Client: The target is a FeS cluster biogenesis domain-containing protein from unclassified Bacillota, possibly just one domain of it.

Target sequence: MRITDNAKIVLQKVMLENERDCLWVGLQETCCGTSISVALAIAAEDDKVIEINGVPVIMQLEAVERADSIEIDEKDGQLFFNDTQAADCANCSH

Starting nanobody, numbered sequentially: QVQLVESGGGLVQVGGSLRLSCVVSGSSFDTEDIGWYRQAPGKRREMVADINSDGDTLYAGSVKGRFTISRDNAKKTSYLQMNNVKPEDTGVYYCRLGNNIGYWGQGTQVTVSS

Predicted structure:
Amino acid sequence: MRITDNAKIVLQKVMLENERDCLWVGLQETCCGTSISVALAIAAEDDKVIEINGVPVIMQLEAVERADSIEIDEKDGQLFFNDTQAADCANCSH
Amino acid sequence: QVQLVESGGGLVQVGGSLRLSCVVSGSSFDTEDIGWYRQAPGKRREMVADINSDGDTLYAGSVKGRFTISRDNAKKTSYLQMNNVKPEDTGVYYCRLGNNIGYWGQGTQVTVSS
Repeated sequence: MRITDNAKIVLQKVMLENERDCLWVGLQETCCGTSISVALAIAAEDDKVIEINGVPVIMQLEAVERADSIEIDEKDGQLFFNDTQAADCANCSH
Repeated sequence: QVQLVESGGGLVQVGGSLRLSCVVSGSSFDTEDIGWYRQAPGKRREMVADINSDGDTLYAGSVKGRFTISRDNAKKTSYLQMNNVKPEDTGVYYCRLGNNIGYWGQGTQVTVSS
């Protein structure tokens, strides 16, 4: 997983403003199957926190390989990530 | 400051009902997807239900027909109505706000007992 320098700046600000101290990166089950999930979180006592471009990350073990194709970036002050390997599920829309 | 507060968890008997609430502050709520997820010990956090800004709903197959997600944009609140609960519904229930990078709540424990 990569975090751009611009995303790092926004992440640090957003984490501080929202009393969160890390990114959570994991797999979650959806109706379309397993997909990558990224969210702001508070690290628990037993969480293993790694650093990516100076950002604390809780990387779930099962997400490590899947996360290699993920880049966290920002546009106009808004954080986002792209995941081109997401499960194809045309009938699992909102 | 974005804050998500889950409530309504507790002990419920098999076949019973429980209603969870997630109150959101510090966001524009009405333009974001909101969902309910659950995590049993040693398992992944799994989607239970999701509702988008247009009110379209999505459910995990294991809960379809038993659980109902709703949202009240005026109160910045999402509800999860859990009916006919089963032992496999036991876990910590989290709300998640966001279309791409999201925010987790701290969770509320649901325990289904016989």

Consultant: Every structure and binding outcome here is a prediction from modelled interfaces, not a measurement.

Client: The first variant is N100H, in the binder's CDR3. N100 rests against target F80 and F81 and hydrogen-bonds to the F81 backbone.

Consultant: It is predicted to weaken binding. Histidine only grazes target V38 and L79 through F81, and the missing hydrogen bond is a likely cause.

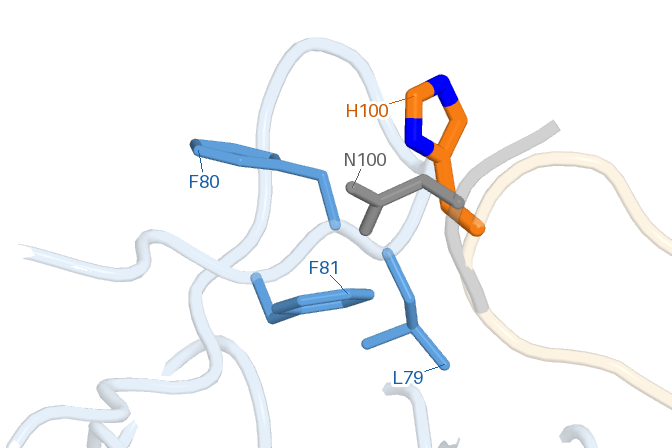
N100H beside L79, F80 and F81, with the old side chain gray, the new orange and target residues blue. Here and below, any dashes link polar atoms that lie close in one sampled model; a bond that most other predictions lack is treated as absent in the text.

Client: What about D56E/N100Y/I101Y? Binder D56 touches target H94, and I101 sits among target V38, L79, F80 and F81.

Consultant: A large predicted loss, with no reliable bound structure. Tyrosines may crowd that hydrophobic patch, but the mutations' effects are entangled.

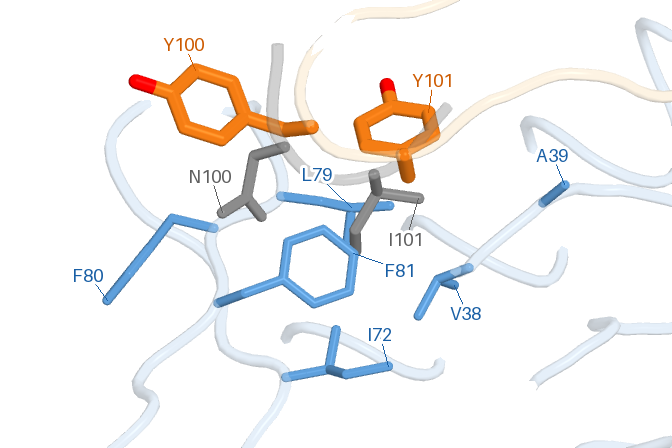
N100Y and I101Y near target V38, I72 and L79 through F81.

Client: And N100Y alone, replacing the asparagine bonded to target F81?

Consultant: That is predicted to destabilize the complex. Tyrosine lies against target L79 through F81 without the hydrogen bond. As with histidine, a ring seems a poor substitute for a small polar group.

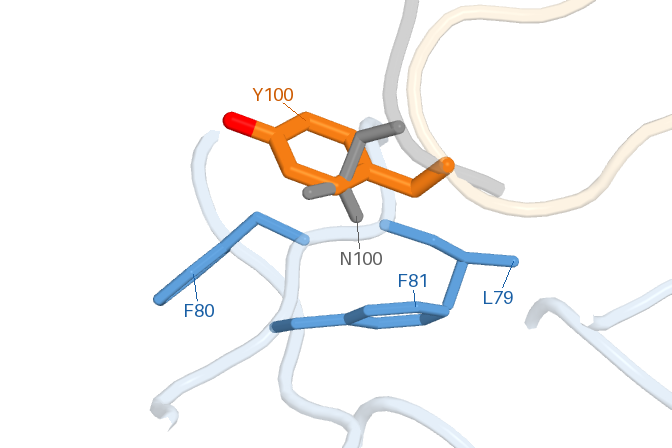
N100Y with target L79, F80 and F81.

Client: Next is D50T/L58S/Y103L. Binder D50 has no consistent partner, L58 meets target C31, and Y103 leans on target N18 and L40.

Consultant: Binding is predicted to weaken sharply, and the placement becomes uncertain. Shrinking both contacting side chains may remove useful packing.

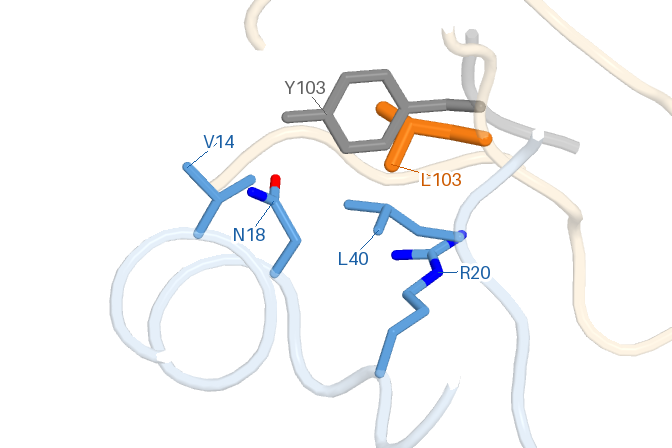
Y103L with target V14, N18, R20 and L40.

Client: How does I101F fare, in the hydrophobic patch around target V38 and L79?

Consultant: It brings a large predicted loss. Phenylalanine additionally reaches target I72, but binder N100 loses its F80 contact and F81 hydrogen bond. The ring probably displaces its neighbor.

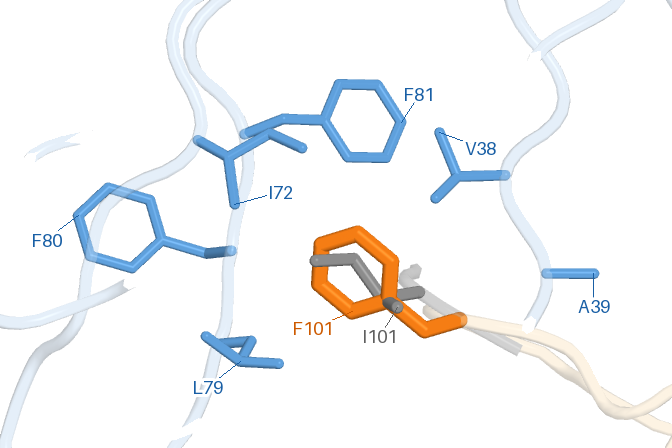
I101F among target V38, I72 and L79 through F81.

Client: Y103G removes the ring lying against target N18 and L40. What happens?

Consultant: The complex is predicted to be strongly destabilized, with no dependable arrangement. Glycine offers no side chain to pack and may loosen the loop.

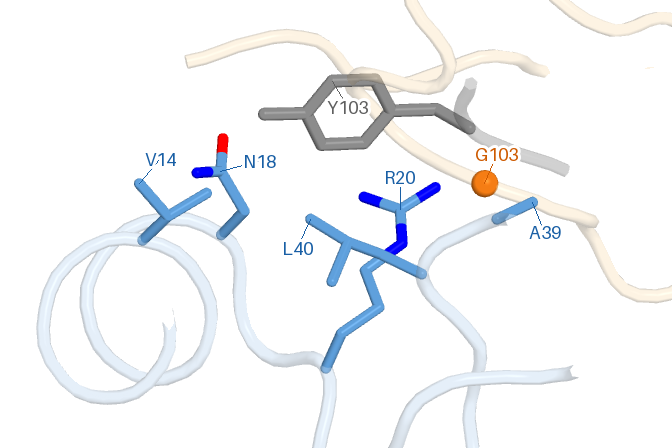
Y103G overlaid on the reference pose, near target N18, R20 and L40.

Client: What of D50Y, at a CDR2 position without lasting target contact?

Consultant: The predicted loss is large, and the binder finds no convincing position. The contacts don't explain this one.

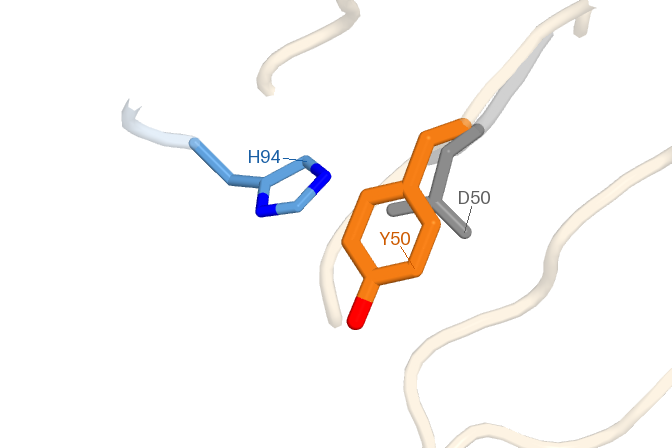
D50Y overlaid on the reference pose, near target H94.

Client: And L58N, changing the leucine against target C31?

Consultant: It is predicted to weaken binding greatly, leaving the docking unresolved. A polar amide probably cannot replace leucine's nonpolar contact.

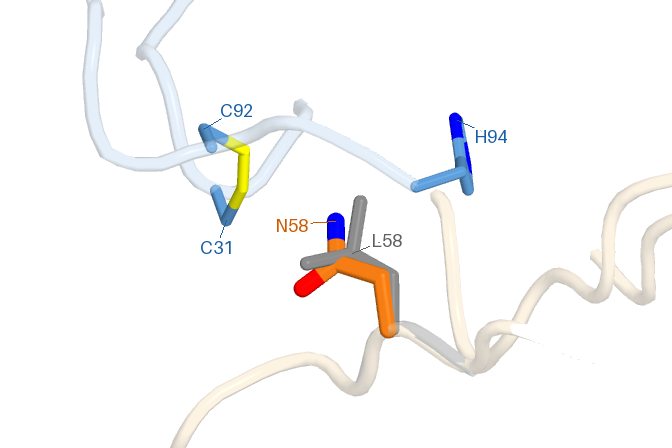
L58N overlaid on the reference pose, with target C31, C92 and H94.

Client: Y103S puts serine where tyrosine meets target N18 and L40.

Consultant: Another large predicted loss, without a trustworthy structure. Serine keeps a hydroxyl yet fares like glycine, suggesting that the ring's bulk matters.

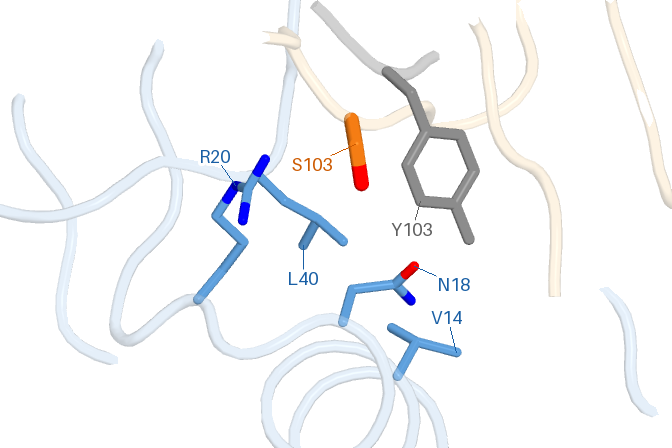
Y103S with target V14, N18, R20 and L40.

Client: What does L58I do, again at the contact with target C31?

Consultant: It is predicted to stabilize the complex and becomes the reference. Isoleucine touches target H94 instead. Binder R44 now contacts target E29, and binder R45 pairs backbones with it, while binder Y37 and W104 lose hydrogen bonds to target Q28 and R20. Staying hydrophobic while branching differently may let the framework settle better.

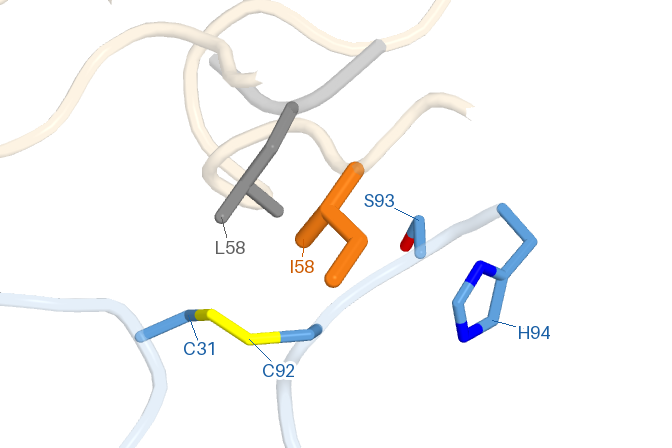
L58I with target C31, C92, S93 and H94.

Client: On that reference, consider R96T/I101S/Y103M. Binder R96 hydrogen-bonds to the target V38 backbone, I101 occupies the hydrophobic patch, and Y103 touches target N18, R20 and L40.

Consultant: This is predicted to destabilize the complex severely, and no clear binding mode emerges. Stripping so much from CDR3 plausibly undoes its grip, though no single mutation can be blamed.

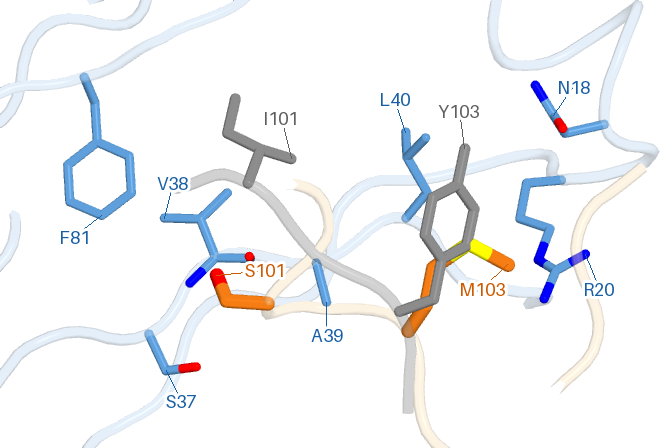
I101S and Y103M overlaid on the reference pose, near target N18, V38, L40 and F81.

Client: Then N99Q/N100D/Y103W? Binder N99 has no regular partner, N100 bonds to target F81, and Y103 covers target N18, R20 and L40.

Consultant: A predicted gain, so all three mutations enter the reference. Q99 still lacks a partner, D100 preserves the F81 backbone bond, and W103 extends to target V14. Binder Q1 and R96 gain hydrogen bonds to target E19 and S37, while binder W104 loses touch with target W24. The larger ring may fill its site better, but its share isn't isolated.

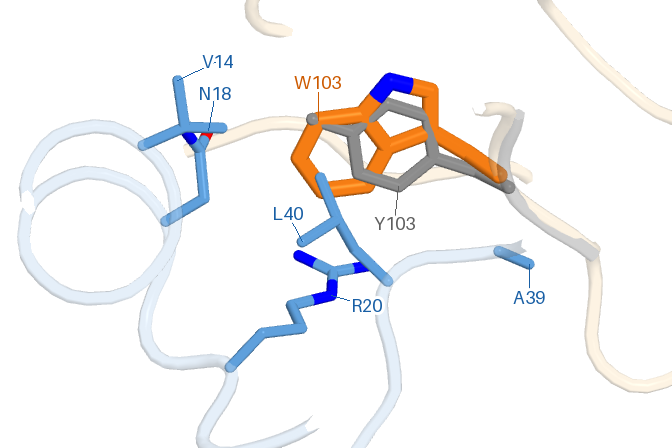
Y103W with target V14, N18, R20 and L40.

Client: What about G102T? That glycine pairs its backbone with those of target V38 and L40.

Consultant: It is predicted to strengthen binding and is carried forward. Threonine keeps the pairing and adds a side-chain hydrogen bond to the V38 backbone, although binder R96 loses its bonds to target S37 and V38. Threonine's preference for extended strands may also help.

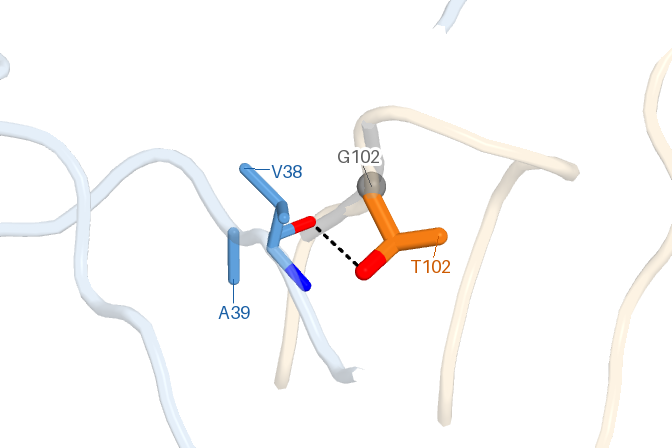
G102T beside target V38 and A39.

Client: Next, T57L/D100F/T102R. Binder T57's backbone bonds to target H94, D100 to target F81, and T102 to target V38 and L40.

Consultant: The prediction is a large loss, with the binder's position in doubt. Phenylalanine cannot make aspartate's hydrogen bond, and arginine may crowd the strand pairing; either could contribute.

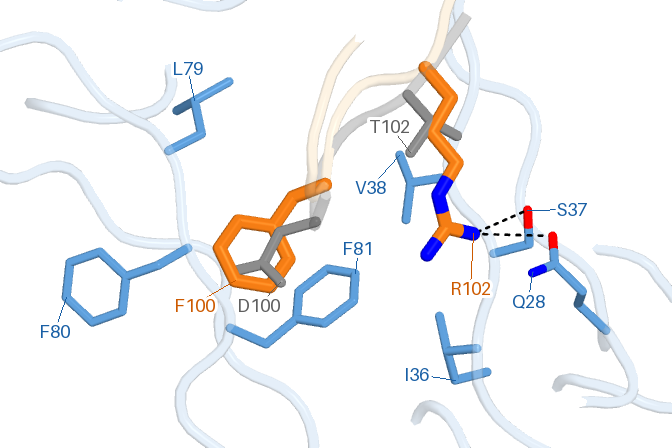
D100F and T102R near target S37, V38, F80 and F81.

Client: And T102M alone, replacing the threonine bonded to target V38?

Consultant: Binding is predicted to weaken markedly. The backbone pairing survives and methionine touches target A39, but the hydroxyl's bond disappears, as does binder R44's contact with target Q28. Since glycine also lacks that hydroxyl, methionine's length may be part of the cost.

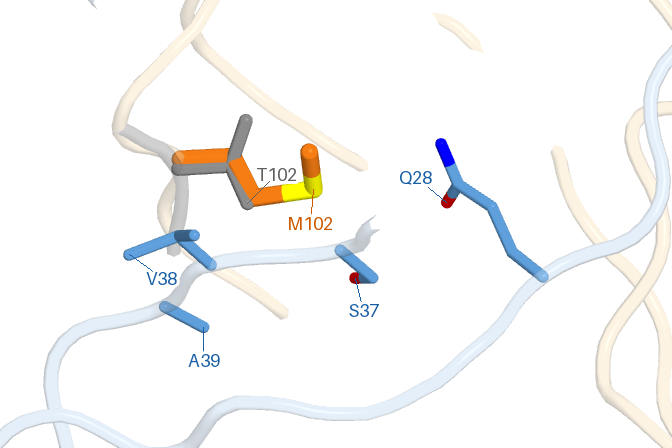
T102M with target Q28, S37, V38 and A39.

Client: How about I58V/D100H/I101W? Binder I58 touches target C92 and H94, D100 bonds to target F81, and I101 nestles against target V38, L40, I72 and L79.

Consultant: A large predicted loss, with no credible complex. That fits the earlier losses with rings at 100 and 101, though valine's effect remains unknown.

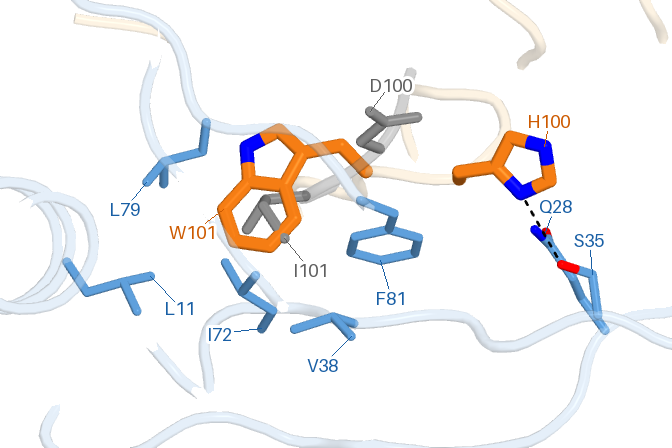
D100H and I101W near target V38, I72, L79 and F81.

Client: Which design comes out best, and what does this target want?

Consultant: The best is L58I/N99Q/N100D/G102T/Y103W, with a confidently modelled interface and a large predicted gain over the start.

Its sequence: QVQLVESGGGLVQVGGSLRLSCVVSGSSFDTEDIGWYRQAPGKRREMVADINSDGDTIYAGSVKGRFTISRDNAKKTSYLQMNNVKPEDTGVYYCRLGQDITWWGQGTQVTVSS

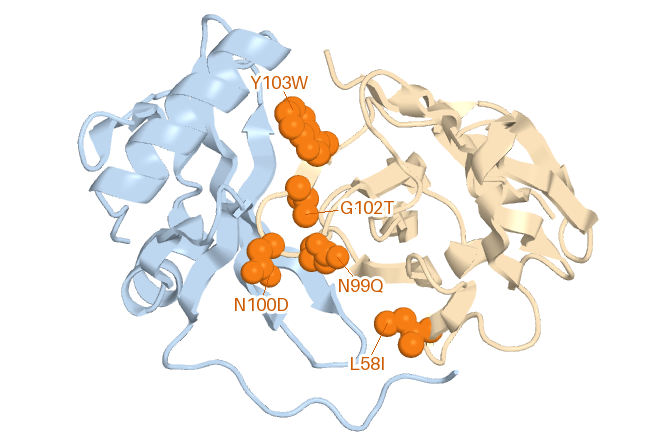
The final complex, with the target pale blue, the binder pale orange and side chains differing from the start as orange spheres.

Consultant: The predictions favor a closely fitted CDR3. Binder position 100 suits a small hydrogen-bond acceptor, aspartate or asparagine, facing the target F81 backbone. Position 101 suits isoleucine against target V38, L40, I72 and L79. Threonine at 102 combines strand pairing with a hydroxyl bond to target V38, and 103 suits a large aromatic against target V14, N18, R20 and L40.

Beyond CDR3, they favor isoleucine at binder position 58, beside target C92 and H94. The framework contributes too, with binder Q1 and V2 meeting target N18 through R20, and binder R44 through M47 gripping target E29.

They disfavor rings at binder positions 100 and 101, long side chains at 102, small ones at 103, asparagine at 58 and tyrosine at 50. Extra contact seems to be a poor trade when it costs a well-placed hydrogen bond.